Mutations in a minibinder against an ABC-type quaternary amine transporter

The binder covered a surface of an ABC-type quaternary amine transporter where loops, strands and helices presented aromatic and aliphatic side chains, exposed backbone and several arginines. All structures and binding outcomes here were predicted by computer, not measured.

Target sequence: MIDVQAVSKRYGQTVALDPTSIACEAGSTTALIGPSGCGKSTLLRVVAGLVIPDSGTVSLAGETLTAQNSERLRQNLGYVIQDGGLFPHLSARDNVTLLARYLKQSPVAIDRRVTELGELVQIPATALARFPRQLSGGQRQRVGLMRALMNDPPIVLLDEPLGALDPITRSELQTQLKAIFAGLGKTVILVTHDMGEAAYLAGRIALMRDGRIVQRGSLQALLDEPAEAYVGDFIRAQRSPLPSL

Starting binder, 72 residues: MEKEEKEFLKLLYKINRKHLKKFTKFTSLTKKEAENIFISLLFILRKIKGADKDKQIKFLKEQIKKMEEFAK

In silico complex, binder last:
């Protein structure tokens, strides 16, 4: 479904991606994890079309992105960013529907879709009339998810979707995200630095370092058969001696 | 992707950066929160069907202006 082949990216002296490849099967959820600066957000943004790679290719559903087809292929992408990324001058509903309204889609179809998504993400209809500054962090993130799902994309890209949320809201959204993506059969790439989030949401984890994927697999596979010492060290550093209740 | 697409995307990022500092000054948002808003705007902009480069620039500038006016 998603095929990244030998993609590189440099920002001045800093190598963000050192020819990196990853394939994501249809209906799968893959987490990109690693320390700050490992390339996980850059890789996600290359797939999102927000970063143009210096070399390599990205293919979506068997079609390689080119200048001629990229507009069409970008319609297949939903993007969820930390804190929702909502426009402050628009209500929650207007944030969700901005693109659909700009493209002059039927008002009846828009209303029906908004109702469906509001029920899906468990946000009250009264919250949709509010502006982002009147919403909680969890509500802003739920609205951001509604916006990403508005045109029913087969691919959803999550860029640290639960960052900066309190532990209770984070736990609630984490449970909801898992159920939503499993129920809709979406192909998902999740960027996070939280191992618990990655293990809970994703069937496959790709651990990154210095712009490369070091190892991919289930969390158990990374624990049982680390490709190098770094893999074990990184995972153990995430397992605090304090219990995760 | 082609060289012209890279240069155009760089231009869109330049427009965002030009306005980001002013925007955070008018709001209680952190720099990160404001950056995420501007990145979301670029993503949505890039999904507008049939928009040539001039229309994309116009859309970007209009939304930034509306956000700034709302924040004042």
């Amino acid at each position: 479904m998603i095929d990244v082949q030998a993609v590189s990216k440099r920002y001045g002296q800093t190598v963000a991606l050192d020819p990196t490849s990853i394939a994501c099967e249809a209906g799968s959820t893959t987490a990109l994890i690693g320390p700050s600066g490992c390339g996980k957000s850059t890789l996600l943004r290359v797939v999102a079309g927000l970063v143009i790679p210096d070399s390599g290719t990205v293919s979506l559903a068997g079609e390689t992105l080119t200048a001629q087809n990229s507009e069409r292929l970008r319609q297949n992408l939903g993007y969820v960013i930390q804190d929702g990324g909502l426009f402050p001058h628009l209500s929650a509903r207007d944030n969700v529907t901005l693109l659909a309204r700009y493209l002059k889609q039927s008002p009846v179809a828009i209303d029906r879709r908004v109702t469906e998504l509001g029920e899906l993400v468990q946000i009250p209809a009264t919250a949709l009339a509010r502006f982002p500054r009147q919403l909680s962090g969890g509500q802003r993130q739920r609205v951001g998810l509604m916006r990403a799902l508005m045109n029913d994309p087969p691919i959803v890209l999550l860029d640290e979707p639960l960052g900066a949320l309190d532990p209770i809201t984070r736990s609630e959204l984490q449970t909801q995200l898992k159920a939503i993506f499993a129920g809709l059969g979406k192909t998902v790439i999740l960027v996070t630095h939280d191992m618990g989030e990655a293990a809970y949401l994703a069937g496959r984890i790709a651990l990154m370092r210095d712009g490369r994927i070091v190892q991919r697999g289930s969390l158990q596979a990374l624990l049982d058969e680390p490709a190098e010492a770094y893999v074990g060290d990184f995972i153990r550093a995430q397992r605090s001696p304090l219990p995760s209740l | 992707m082609e060289k012209e697409e890279k240069e155009f995307l760089k231009l869109l990022y330049k427009i965002n950066r030009k306005h980001l500092k002013k925007f955070t000054k008018f709001t209680s948002l952190t720099k990160k929160e404001a950056e995420n808003i501007f990145i979301s705007l670029l993503f949505i902009l890039r999904k507008i069907k049939g928009a040539d480069k001039d229309k994309q620039i116009k859309f970007l500038k209009e939304q930034i202006k509306k956000m700034e006016e709302f924040a004042k």

The binder's second helix lay across target Leu50, Tyr79, Ile81 and Phe87. Its first helix reached target Ile52, and its third covered target Pro88 and His89. Each variant carried binder mutations made on the parent, meaning the best design up to that point.

1. p.Ile37Leu, p.Leu41Val and p.Lys47Arg: probably a large impairment of binding. In the second helix, Leu37 kept target Phe87 but lost Gly85 and Pro88, while Val41 still touched Phe87. Binder Lys47 had hydrogen-bonded to target Gln75 and the Leu77 backbone, whereas arginine bonded to the Arg74 backbone. Shape may have mattered even where chemistry was conserved.

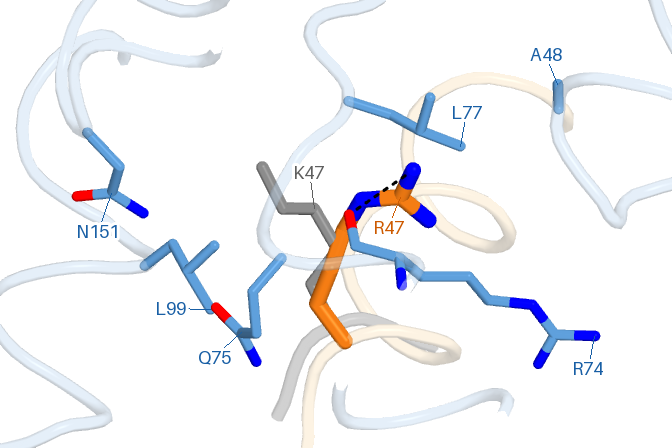
p.Lys47Arg, with the old side chain gray, the new one orange, and target residues including Arg74, Gln75 and Leu77 blue. Each close-up shows one of several predicted models, with close polar atoms joined by dashes; the text counts only contacts that most of the models share.

2. p.Lys6Met, p.Lys47Tyr and p.Phe59Glu left a much weaker predicted binder. Binder Tyr47 hydrogen-bonded to target Asn151 instead of Gln75 and Leu77. On the flanking helices, Met6 lost target Ile52 and Glu59 lost target Tyr102, so the damage could have come from several places.

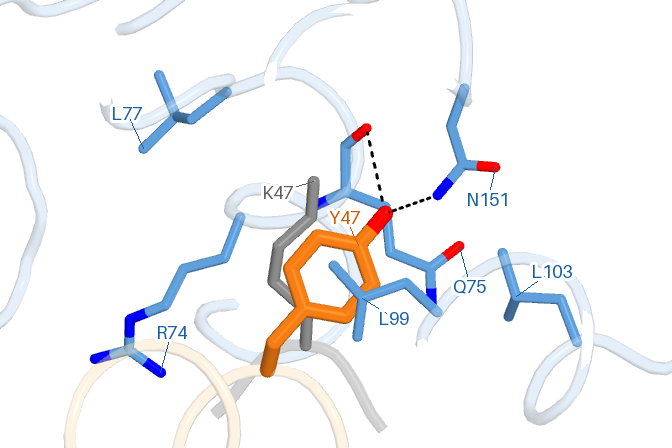
p.Lys47Tyr beside target Gln75, Leu77 and Asn151.

3. The variant with p.Glu5Arg, p.Leu41Lys and p.Phe43Leu was modelled as far weaker than the parent. It could not be placed reliably on the target. Binder Glu5 had been peripheral, but Leu41 had touched target Phe87, and Phe43 had sat among target Leu50, Leu77 and Tyr79. Adding charge and removing a ring plausibly spoiled this hydrophobic face.

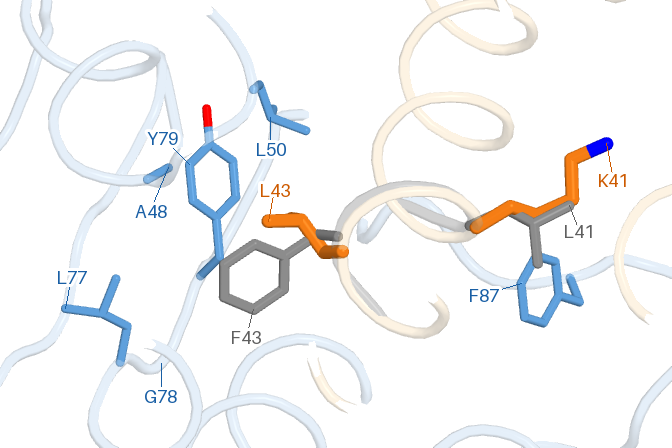
p.Phe43Leu and p.Leu41Lys with target Leu50, Tyr79 and Phe87.

4. With p.Ser40Val, p.Ile48Pro and p.Phe70Tyr, affinity was expected to fall sharply. Binder Val40 touched target Ile81 and Arg147 but lacked serine's hydrogen bonds to Arg147 and the Gly85 backbone. In the loop after the second helix, Pro48 lost target Tyr102. Binder Tyr70 gained a hydrogen bond to target Arg133, but the whole binder shifted, and its Lys6 and Leu9 left target Ile52.

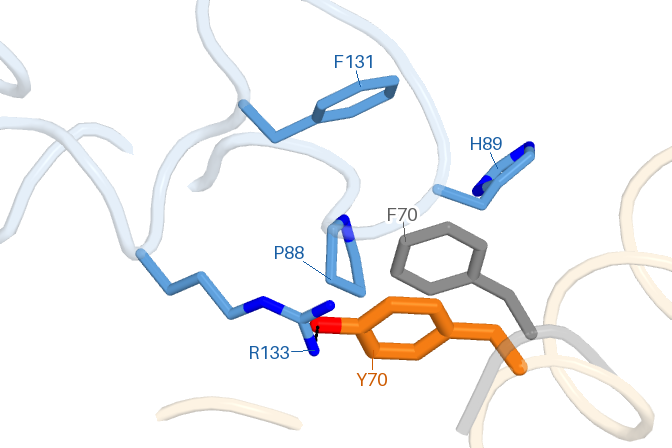
p.Phe70Tyr near target Pro88, His89, Phe131 and Arg133.

5. For p.Tyr13Thr, p.Glu33Arg, p.Ile48Leu and p.Lys49His, the predicted effect on binding was unfavorable. Binder Arg33 turned a like-charge pairing with target Asp83 into a salt bridge, Leu48 added target Leu99, and His49 hydrogen-bonded to target Tyr102. However, the shorter Thr13 lost its hydrogen bond to the target Leu50 backbone. Losses along the first helix may have outweighed the gains.

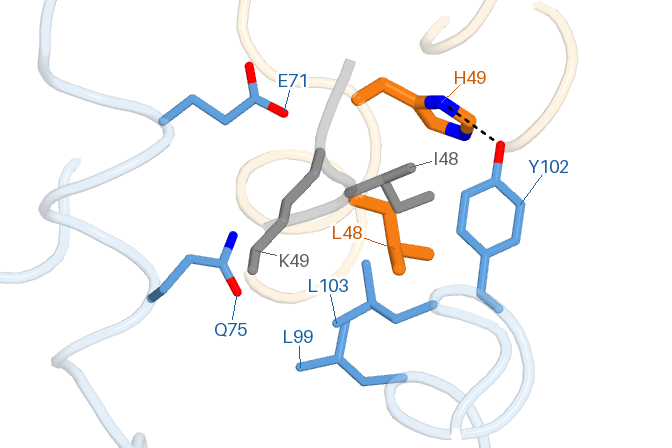
p.Ile48Leu and p.Lys49His beside target Gln75, Leu99 and Tyr102.

6. p.Ser40Met, p.Leu45Ile, p.Phe59Leu and p.Gln63Met appeared to improve predicted binding, and this variant became the parent. Binder Met40 exchanged serine's hydrogen bonds for a place among target Tyr79, Ile81, Phe87 and Arg147, reaching rings that valine had not. Binder Met63 traded a hydrogen bond to target His89 for contact with Phe87, His89 and Leu98. Binder Leu59 kept target Tyr102, and Ile45 stayed off the interface. Flexible nonpolar side chains probably suited this aromatic patch, although no mutation was tested alone.

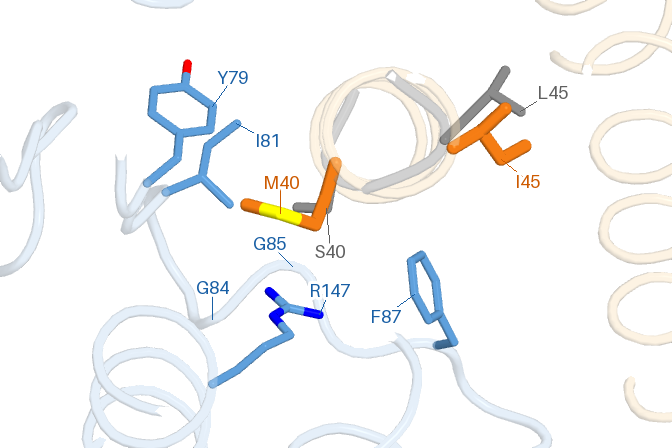
p.Ser40Met and p.Leu45Ile with target Tyr79, Ile81, Phe87 and Arg147.

7. p.Asn36Gln, p.Leu41Val and p.Phe43Asn: a severe predicted impairment. No dependable bound structure emerged. In the parent, Asn36 had hydrogen-bonded to the target Gln82 backbone, while Leu41 and Phe43 supplied nonpolar contact. A small polar asparagine was probably a poor replacement for the ring beside target Leu50 and Tyr79.

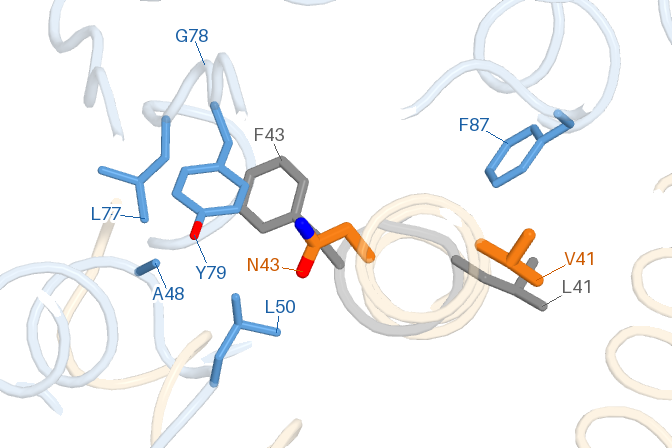
p.Phe43Asn and p.Leu41Val overlaid on the earlier design's pose, near target Leu50, Tyr79 and Phe87.

8. p.Phe23Asn, p.Gly50Ala and p.Met63Leu left the binder much weaker in the prediction. Binder Asn23 lost target Pro88, and Ala50 lost glycine's backbone hydrogen bond to target Glu71, perhaps because alanine allows fewer loop conformations. The shorter, branched Leu63 no longer reached target Phe87 and only grazed His89 and Leu98.

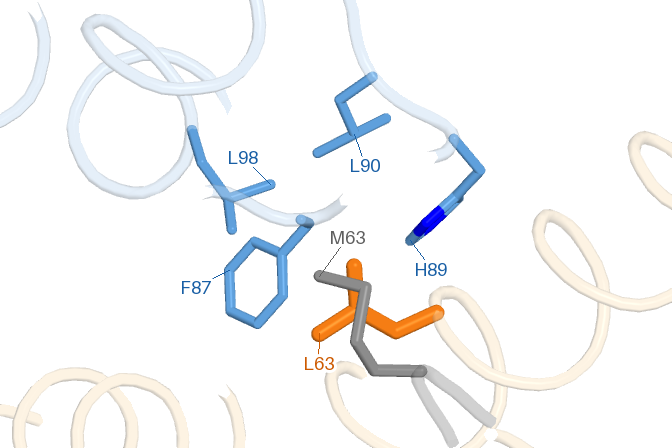
p.Met63Leu near target Phe87, His89 and Leu98.

9. Built from the same parent, the variant with p.Lys32Val, p.Ile37Leu, p.Leu41Asn and p.Phe43Met was computed to be far weaker. Its position on the target was uncertain. Replacing binder Lys32 removed a positive charge near target Arg45, but the other mutations all altered the hydrophobic face that had covered target Tyr79 and Phe87, a likely greater cost.

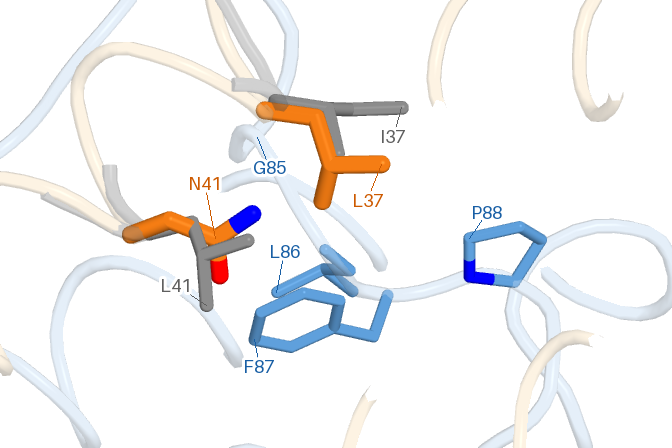
p.Ile37Leu and p.Leu41Asn with target Gly85, Phe87 and Pro88.

10. With p.Leu29Tyr, p.Ile39Glu and p.Lys49Pro, affinity was expected to increase, and all three passed into the new parent. Binder Ile39 had touched target Ile81; glutamate instead met target Leu50 and formed a salt bridge with Arg45. In the binder's loops, Tyr29 gained target Pro88, and Pro49 kept target Leu103 while releasing Gln75. The charge pair and the added ring contact may both have helped.

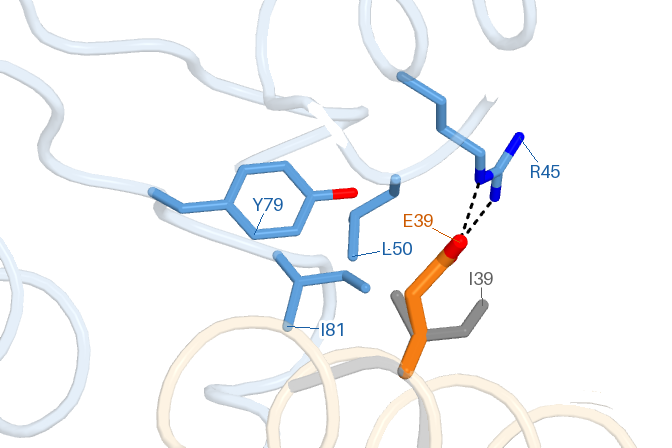
p.Ile39Glu among target Arg45, Leu50, Tyr79 and Ile81.

11. The computed verdict on p.Tyr13Phe, p.Leu41Phe and p.Ile44Lys was strongly unfavorable. The complex was too uncertain for new contacts to be read. Binder Phe13 lacked the hydroxyl that had bonded to the target Leu50 backbone. Binder Leu41 and Ile44 had both rested on target Phe87, where extra bulk or a charge may have fitted badly.

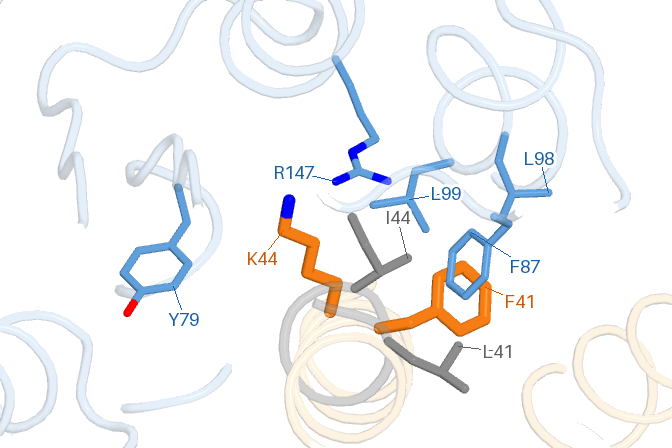
p.Ile44Lys and p.Leu41Phe with target Phe87, Leu99 and Arg147.

12. p.Tyr29Asn, p.Glu33Gln, p.Asn36Gly and p.Lys66Pro appeared to impair modelled binding. Binder Gln33 gained a hydrogen bond to target Asp83, but Asn29 lost target Pro88, and Gly36 lost the bond to the target Gln82 backbone. Binder Pro66 still touched target His89, yet nearby Met63 lost target Phe87 and His89, possibly because proline disturbed the third helix.

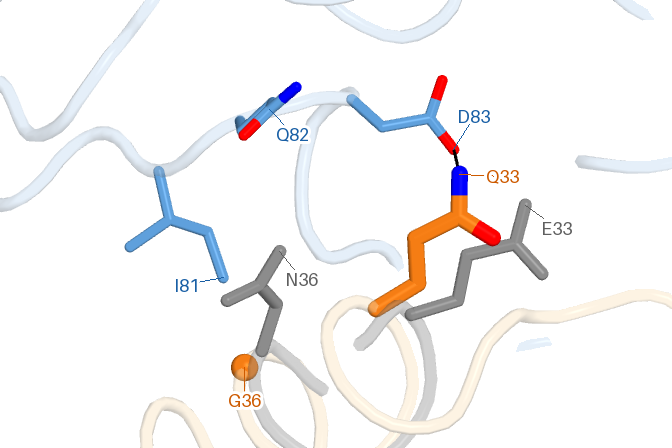
p.Asn36Gly and p.Glu33Gln beside target Ile81, Gln82 and Asp83.

13. p.Lys6His, p.Ile44Tyr, p.Lys47Val and p.Met67Gln: a large predicted loss of binding. Binder His6 lacked the parent's salt bridge to target Asp54, Val47 lost the bond to the target Leu77 backbone, and Gln67 lost target Phe87. Binder Tyr44 additionally reached target Leu98, Leu99 and Arg147, but that broader contact did not rescue the combination.

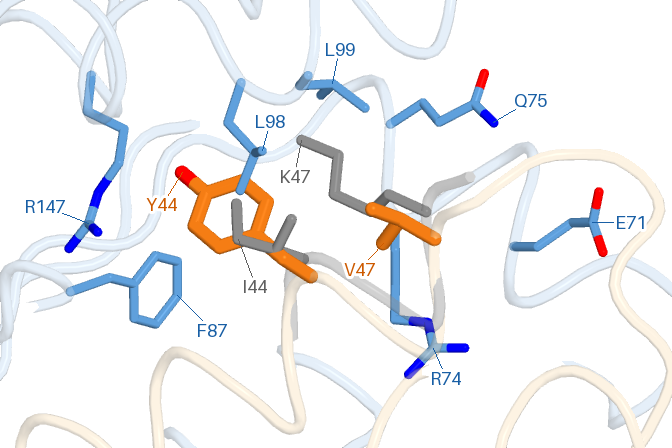
p.Lys47Val and p.Ile44Tyr with target Arg74, Phe87, Leu99 and Arg147.

14. p.Arg46Asp, p.Lys47Leu, p.Ile48Met and p.Gly50Lys left a weaker predicted binder. Binder Asp46 formed a salt bridge with target Arg74, although Lys50 brought a positive charge near that same arginine. Binder Met48 kept target Tyr102. Like valine, Leu47 preserved nonpolar contact but had no amino group to offer the target Leu77 backbone, which may have contributed to the decline.

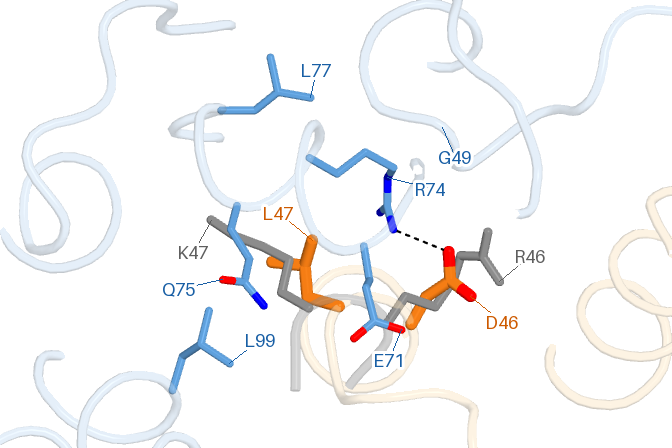
p.Lys47Leu and p.Arg46Asp near target Arg74, Gln75 and Leu77.

15. The variant with p.Lys6Val, p.Phe43Val, p.Met63Leu and p.Lys66Leu was predicted to bind far more weakly than the parent. Binder Val6 lost target Ile52 and Asp54, and the small Val43 kept target Leu50 and Tyr79 but lost Ala48 and Leu77. Binder Leu63 again fell short of target Phe87, while Leu66 retained target His89. Reduced reach at several positions was a plausible cause.

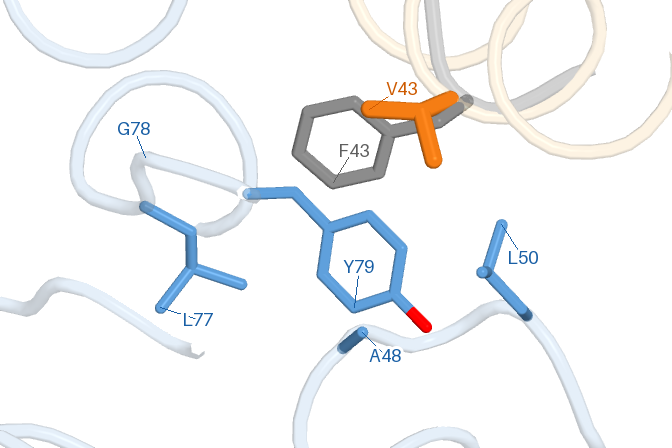
p.Phe43Val among target Ala48, Leu50, Leu77 and Tyr79.

The best design was variant 10, which had a confidently modelled interface and better predicted binding than the start. It carried p.Ser40Met, p.Leu45Ile, p.Phe59Leu and p.Gln63Met from variant 6, together with p.Leu29Tyr, p.Ile39Glu and p.Lys49Pro.

Final binder: MEKEEKEFLKLLYKINRKHLKKFTKFTSYTKKEAENIFEMLLFIIRKIPGADKDKQIKLLKEMIKKMEEFAK

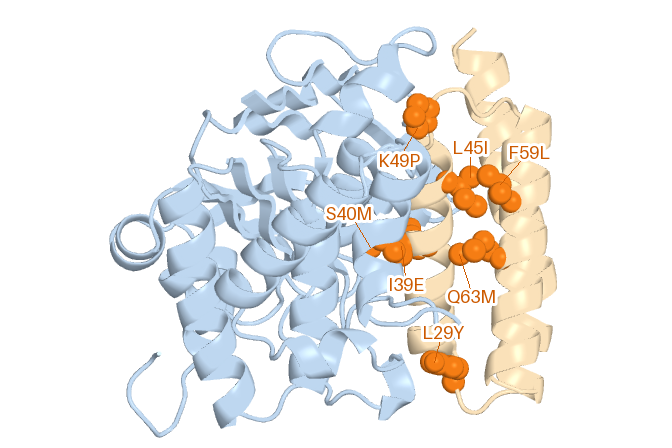
The final complex, with the target pale blue, the binder pale orange and side chains that differ from the start as orange spheres.

The predictions favored a hydrophobic second helix, with binder Ile37, Leu41 and Ile44 around target Phe87, a long nonpolar Met40 reaching target Tyr79 and Ile81, and an aromatic Phe43 against target Leu50 and Leu77. They also favored methionines at binder positions 63 and 67 over target Phe87 and His89, and rings at 29 and 70 beside target Pro88. The preferred polar side chains were binder Tyr13, Asn36 and Lys47, which bonded to target backbone, and Glu39 and Lys6, which paired with target Arg45 and Asp54 respectively.

Because mutations always came in groups, these preferences remained inferences. The predictions argued against shrinking binder Phe43, replacing Lys47, shortening Met63, or putting polar side chains at positions 41 and 44. New salt bridges did not pay off in variants that also lost hydrogen bonds to the target backbone.